A nanobody against ribosomal protein L30

A protein surface made of β-strands and adjoining loops poses a problem of fit. Its nonpolar side chains lie among charged and polar ones, and a binder must cover the former without denying the latter their hydrogen bonds. The site studied here, on the 50S ribosomal protein L30 from Nitrospiraceae, offered such a mixture to a nanobody. All structures and outcomes described were computational predictions, evaluated at the interface, and none was measured.

Target sequence: MSSAKKNEVSCLVIKLKRSPIGSNKNIRLILKGLGLRRMQQVVQRPDTKQVQGLVDKVKHLVEVTHP

Starting nanobody: QVQLAESGGGLVQAGGSLRLSCAASGRSFIIYVMGWFRQAPGKERDFVAGISWNDGTTYYADSVKGRFTITRDNYKNTLYLQMDSLKPEDTAVYYCKGLILDRVTTEFLKVWGQGTLVTVSS

The two are predicted to dock like this:
Amino acid sequence: MSSAKKNEVSCLVIKLKRSPIGSNKNIRLILKGLGLRRMQQVVQRPDTKQVQGLVDKVKHLVEVTHP
Amino acid sequence: QVQLAESGGGLVQAGGSLRLSCAASGRSFIIYVMGWFRQAPGKERDFVAGISWNDGTTYYADSVKGRFTITRDNYKNTLYLQMDSLKPEDTAVYYCKGLILDRVTTEFLKVWGQGTLVTVSS
Repeated sequence: MSSAKKNEVSCLVIKLKRSPIGSNKNIRLILKGLGLRRMQQVVQRPDTKQVQGLVDKVKHLVEVTHP
Repeated sequence: QVQLAESGGGLVQAGGSLRLSCAASGRSFIIYVMGWFRQAPGKERDFVAGISWNDGTTYYADSVKGRFTITRDNYKNTLYLQMDSLKPEDTAVYYCKGLILDRVTTEFLKVWGQGTLVTVSS
């Protein structure tokens, strides 16, 4: 079920802002699962608890915008 | 620098249909996400539907799933909302919202339209 927010579209805009070089396997897999493959790439993902959880684990590498 | 202009609102009978449009205009911008929100009298503004501009992935509030369809025209920078099977509960001012990249400043901006009134009579 998608979550609805009053002043936000139910998606997250995620930008890879820091290099993943030196990150462990788990971090690299999370970025791949989010579709982030290169620096400064921006993706849009559903704003679900699952996506939020993945983003929290890579929060140090990404910038998140709630449209 | 970027303006959103809604149109297509009006008075319609319950069970009827309306199509809203939202045109984005300005210079040197990129649209990332757009959506529709609505505010009924005396209530807070609520999310209705959204779309990711690049791949067309859509998002809907549960209250409108199956009745409303969000689409976009990348060529015209225009967002649409087809509203079918309208109910009196859908009566509200409908607002267009966009997450826009300003290509000159490289900043993301959240831009709102002025709103268009939809009234559904029983």

Residues were numbered sequentially along each chain, without an antibody numbering scheme. Each round was compared with the parent sequence, meaning the best design up to that point.

The first round made the replacement S52G in the nanobody's CDR2, where serine only grazed the target's Cys11 and Gln44. The change was predicted to be neutral, and the parent was kept. Glycine remained marginally in touch with Gln44, which gained a hydrogen bond from the binder's Asp55. The serine side chain had apparently contributed little.

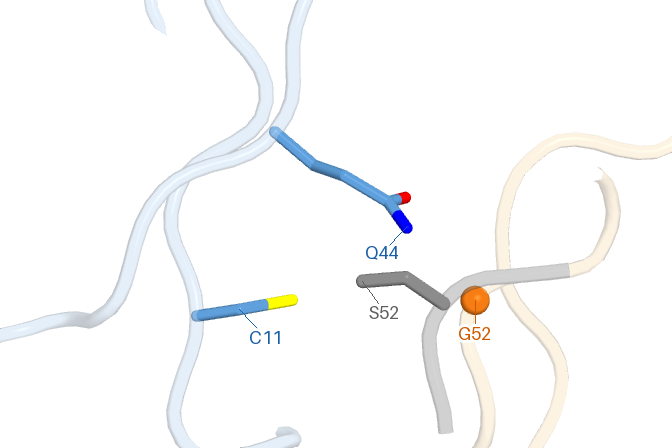
S52G beside the target's Cys11 and Gln44, with the old side chain in gray, the new in orange and target residues in blue. These views use one predicted model apiece and draw its polar contacts as dashes; only those that persist from model to model count as bonds in the text.

Round two tested L99V in CDR3, at a leucine that lay against the target's Val13, Thr65 and Pro67. The variant was inferior by the score and could not be placed with confidence. In these surroundings, the shorter side chain may have failed to reach across the patch.

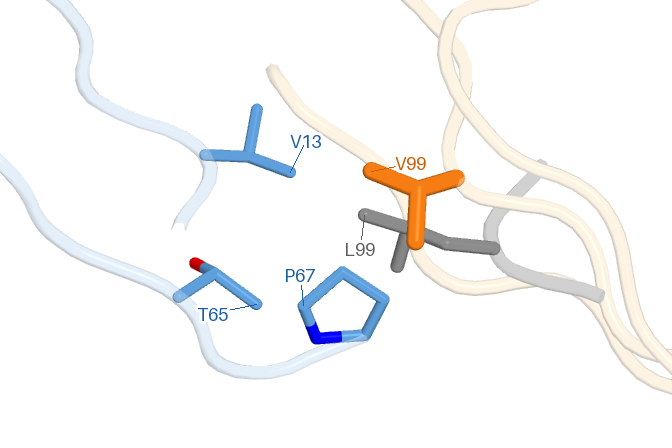
L99V with the target's Val13, Thr65 and Pro67.

Round three combined N54L/K110Y. Asn54 of CDR2 had brushed the target's Gln44, while Lys110 of CDR3 was hydrogen-bonded to the backbone of its His66. The pair was predicted to be deleterious, and no reliable binding arrangement emerged. Losing the lysine's bond was a plausible cost, but the two effects could not be separated.

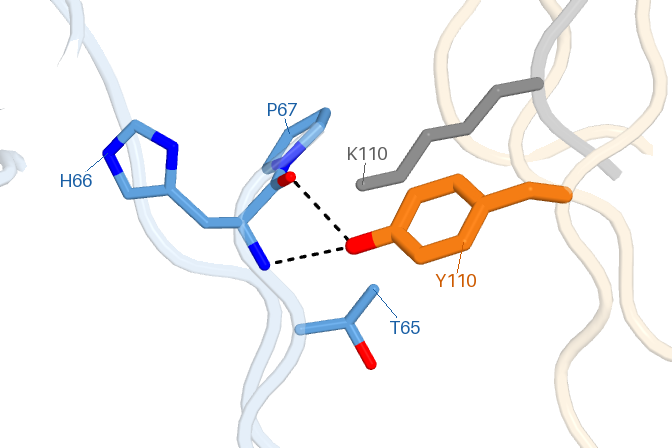
K110Y with the target's Thr65, His66 and Pro67.

In round four, L99N put an amide in place of the leucine resting on the target's Val13, Thr65 and Pro67. This scored below the parent, with the placement uncertain. Asparagine is close to leucine in size, so its polarity was the likelier mismatch with a largely nonpolar patch.

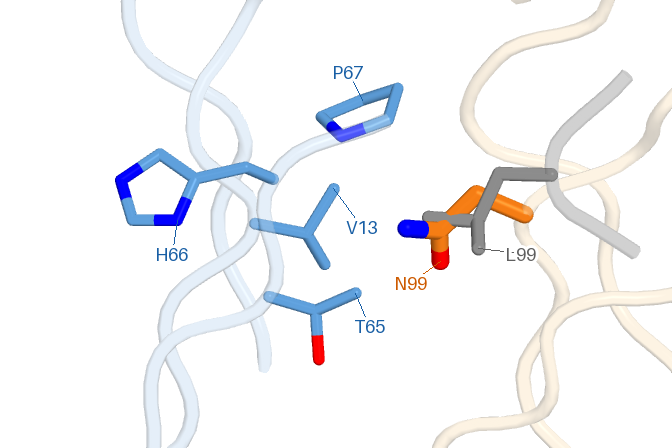
L99N with the target's Val13, Thr65, His66 and Pro67.

Round five introduced Y32P/M34Y in CDR1, where Tyr32 covered the target's Val42 and Met34 scarcely reached its Val9. The prediction was unfavorable and yielded no dependable model of the complex. Proline removed an aromatic surface and restricted the backbone, while tyrosine added bulk at a position that usually faces the nanobody's core. Either could have been responsible.

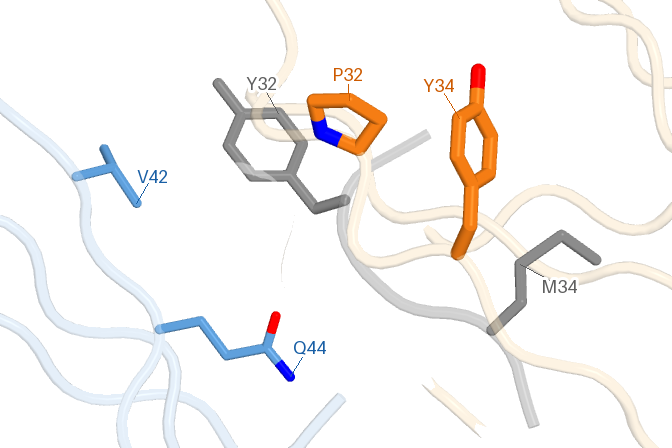
Y32P/M34Y with the target's Val42 and Gln44.

Round six paired S52L/T106Q. Ser52 had only its faint contact with the target's Cys11 and Gln44, and Thr106 in CDR3 had no persistent partner. The combination was predicted to be beneficial and became the parent sequence. Leu52 now packed against Cys11, a suitably nonpolar neighbor, and the backbone of Gln106 formed a hydrogen bond to the target's Lys15. Both contacts may have helped, but neither replacement was tested alone.

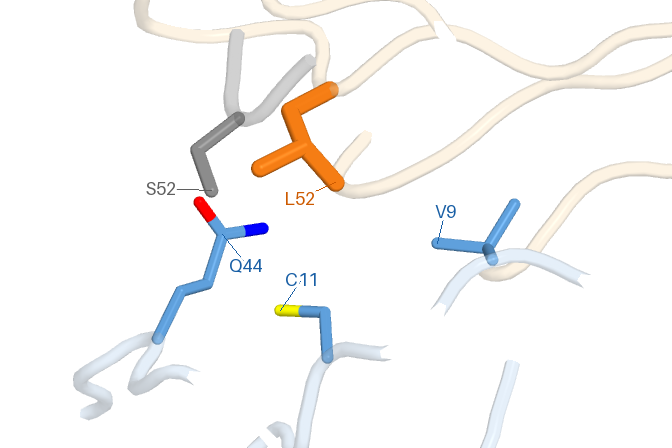
S52L with the target's Val9, Cys11 and Gln44.

Round seven applied Y32F/V33P to CDR1. In the new parent, Tyr32 lay on the target's Val42 and bonded through its backbone to Gln44, and Val33 met the target's Val9 and Pro67. The result was far inferior by the score, with no trustworthy placement. Proline, which lacks a backbone NH, may have distorted this segment, although the missing tyrosine hydroxyl could also have mattered.

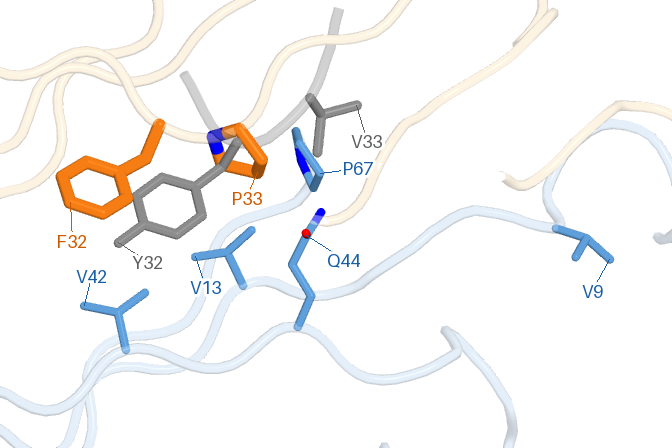
Y32F/V33P with the target's Val9, Val13, Val42, Gln44 and Pro67.

Round eight made L99V in the current parent, whose leucine still spanned the target's Val13, Thr65 and Pro67. The replacement was predicted to be deleterious. Valine held on to Pro67 alone, which suggested that it was too short for the patch as the loop was then arranged.

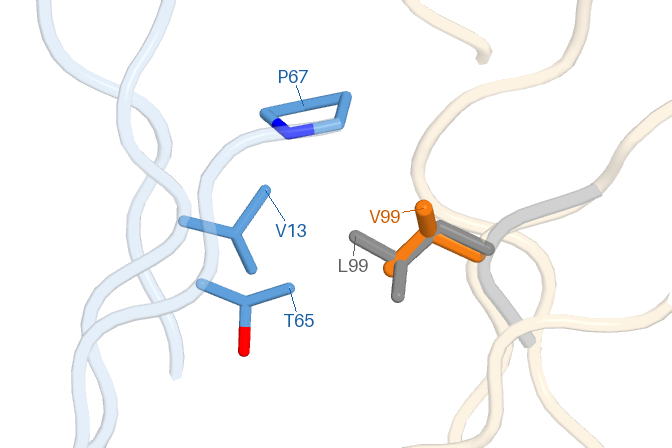
L99V with the target's Val13, Thr65 and Pro67.

In round nine, L99Y set an aromatic ring at the same position, where leucine met the target's Val13, Thr65 and Pro67. It proved inferior by the score. Tyrosine preserved these contacts and added a hydrogen bond to Thr65, but the nanobody shifted. Its Leu52 gained packing on the target's Gln44, and its Tyr59 on Cys11. Meanwhile, the binder's Phe47 left the target's Glu8, Phe108 left Val13, and Gln106 lost its bond to Lys15. Accommodating the ring seemed to cost more than it returned.

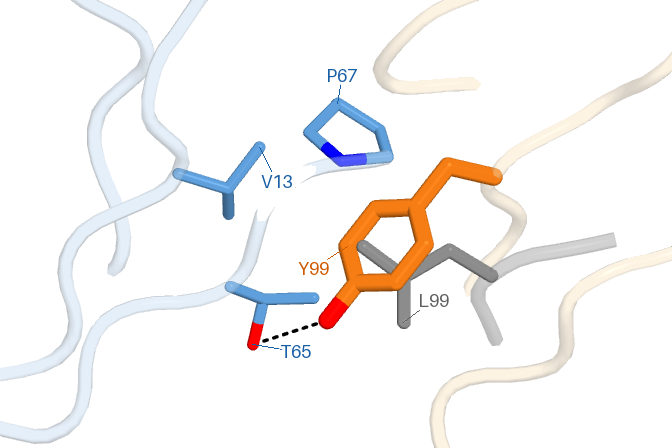
L99Y with the target's Val13, Thr65 and Pro67.

Round ten joined Y32A/Q106N, altering the tyrosine that engaged the target's Val42 and Gln44 and the glutamine whose backbone bonded to its Lys15. The pair was predicted to be strongly deleterious, and the binding geometry was left in doubt. Alanine could hardly have covered Val42 as the ring did, but the shorter amide at 106 may have shared the blame.

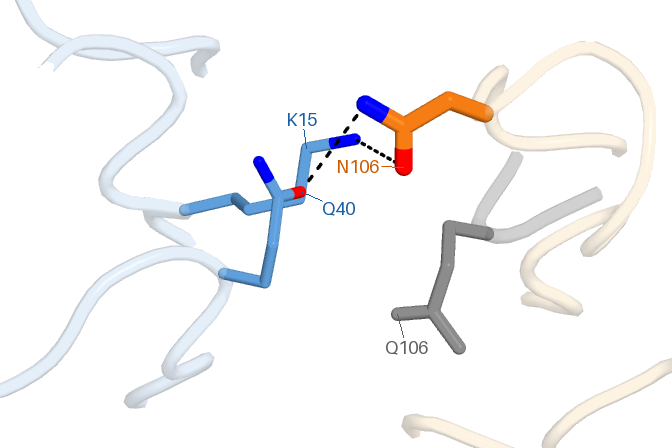
Q106N with the target's Lys15 and Gln40.

Round eleven tested K97F at the base of CDR3. This lysine had bonded to the backbone of the target's Asn7 in the starting design, but now merely skimmed its Pro67. The score fell sharply, and no confident complex was obtained. So slight a contact did not explain the loss; the ring may have disturbed the loop itself.

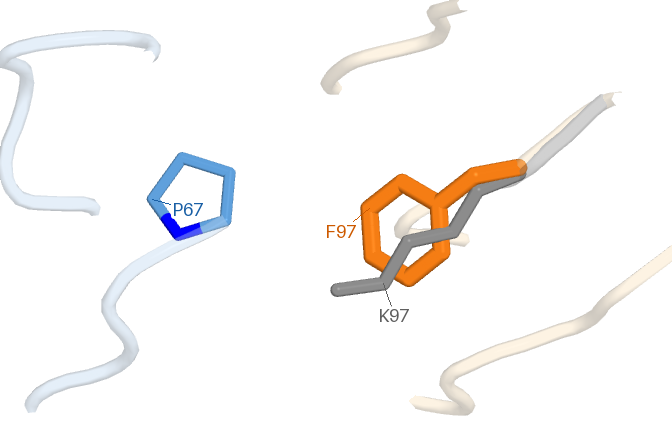
K97F laid onto the earlier design's pose, with the target's Pro67.

In round twelve, L52Y exchanged the leucine lying against the target's Cys11. The variant was markedly inferior by the score and had no reliable placement. Since glycine, serine and leucine had all been accommodated here, tyrosine had probably exceeded the available room.

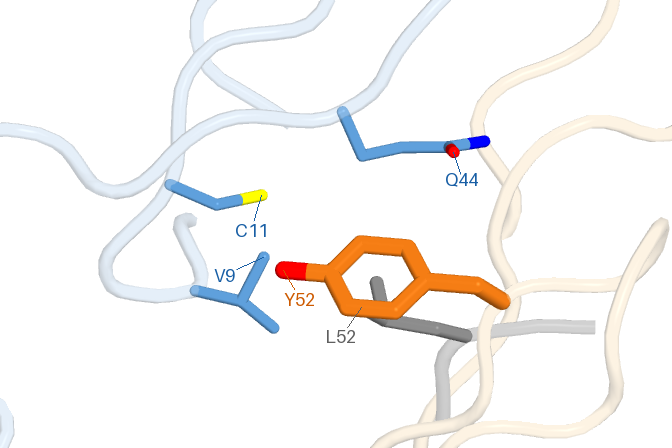
L52Y with the target's Val9, Cys11 and Gln44.

Round thirteen made Y59L on the CDR2 side, where tyrosine rested on the target's Val9 and Ser10. A large deleterious effect was predicted, with the orientation unresolved. The broad, flat ring may have covered this loop in a way that a branched aliphatic group could not.

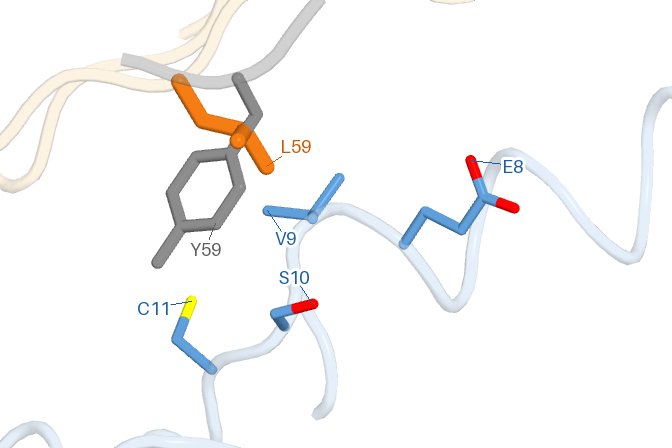
Y59L with the target's Glu8, Val9, Ser10 and Cys11.

Round fourteen introduced L101T in CDR3, at a leucine only loosely in contact with the target's Lys15. It scored far below the parent and gave no convincing arrangement. The contacts offered little explanation, though leucine might have supported the shape of the loop.

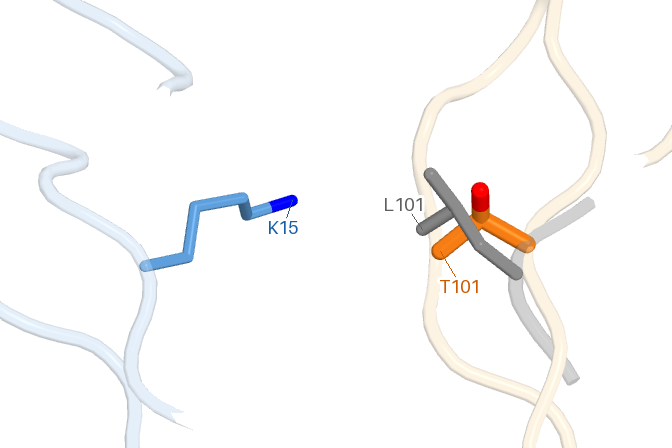
L101T with the target's Lys15.

In round fifteen, F108L replaced a CDR3 phenylalanine that touched the target's Val13, Lys15 and Val42. The variant was superior by the score and was carried forward. Leucine packed only on Val13, so added contact could not account for the gain. A smaller, more flexible nonpolar group may have fitted more easily against the strands.

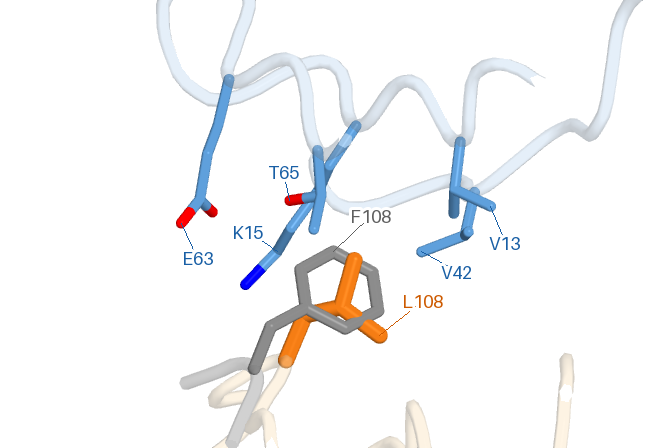
F108L with the target's Val13, Lys15, Val42, Glu63 and Thr65.

Round sixteen made L99V in the parent carrying Leu108, where Leu99 again lay on the target's Val13, Thr65 and Pro67. Here it was predicted to be beneficial and was retained. Valine kept all of those partners, while the binder's Tyr32 gained packing on Val13 and its Leu108 on Lys15. This parent differed from that of round eight only at position 108, so the effect of valine depended on that residue. With the phenylalanine gone, the loop could presumably settle close enough for a shorter side chain.

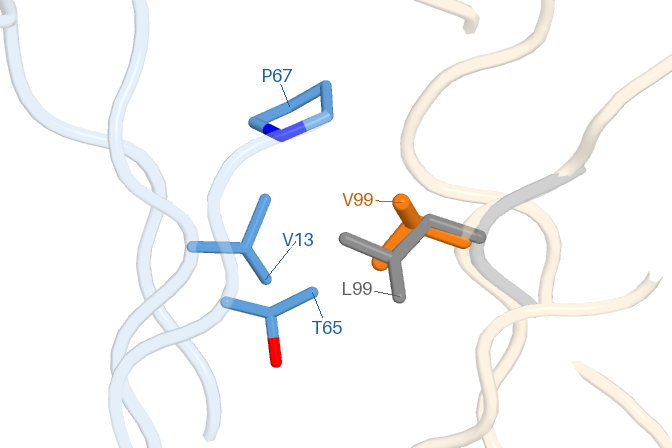
L99V with the target's Val13, Thr65 and Pro67.

The best design thus carried S52L/L99V/T106Q/F108L. It was far superior to the starting nanobody by the score, although its predicted interface was only moderately confident.

Final nanobody: QVQLAESGGGLVQAGGSLRLSCAASGRSFIIYVMGWFRQAPGKERDFVAGILWNDGTTYYADSVKGRFTITRDNYKNTLYLQMDSLKPEDTAVYYCKGVILDRVTQELLKVWGQGTLVTVSS

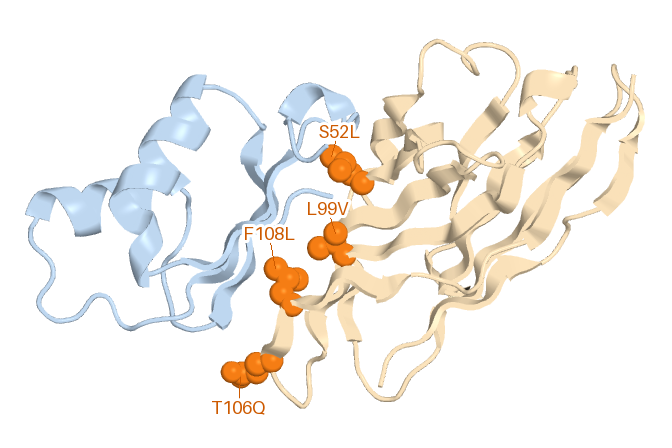
The final complex, with the target in pale blue, the nanobody in pale orange and the side chains that differ from the start as orange spheres.

The predictions favored compact nonpolar side chains over the target's strands. The binder's Val99 covered Val13, Thr65 and Pro67, Leu108 met Val13 and Lys15, and Leu52 rested on Cys11. Valine at 99 was preferred only together with leucine at 108; beside phenylalanine, leucine served better. Around these, the favored design kept Tyr32 on the target's Val13, Val42 and Gln44, Val33 on Val9 and Pro67, Tyr59 on Val9 and Ser10, and the framework's Phe47 on Glu8 and Val9. Among the binder's polar residues, Gln106 bonded through its backbone to the target's Lys15 and packed on Gln40, while Lys110 lay against Thr65.

The predictions disfavored tyrosine at binder positions 52 and 99, asparagine at 99, leucine at 59, and the paired replacements that altered Tyr32, including those that brought proline into CDR1. They also favored keeping Lys97 and Leu101, which barely met the target but were costly to exchange for phenylalanine and threonine, respectively.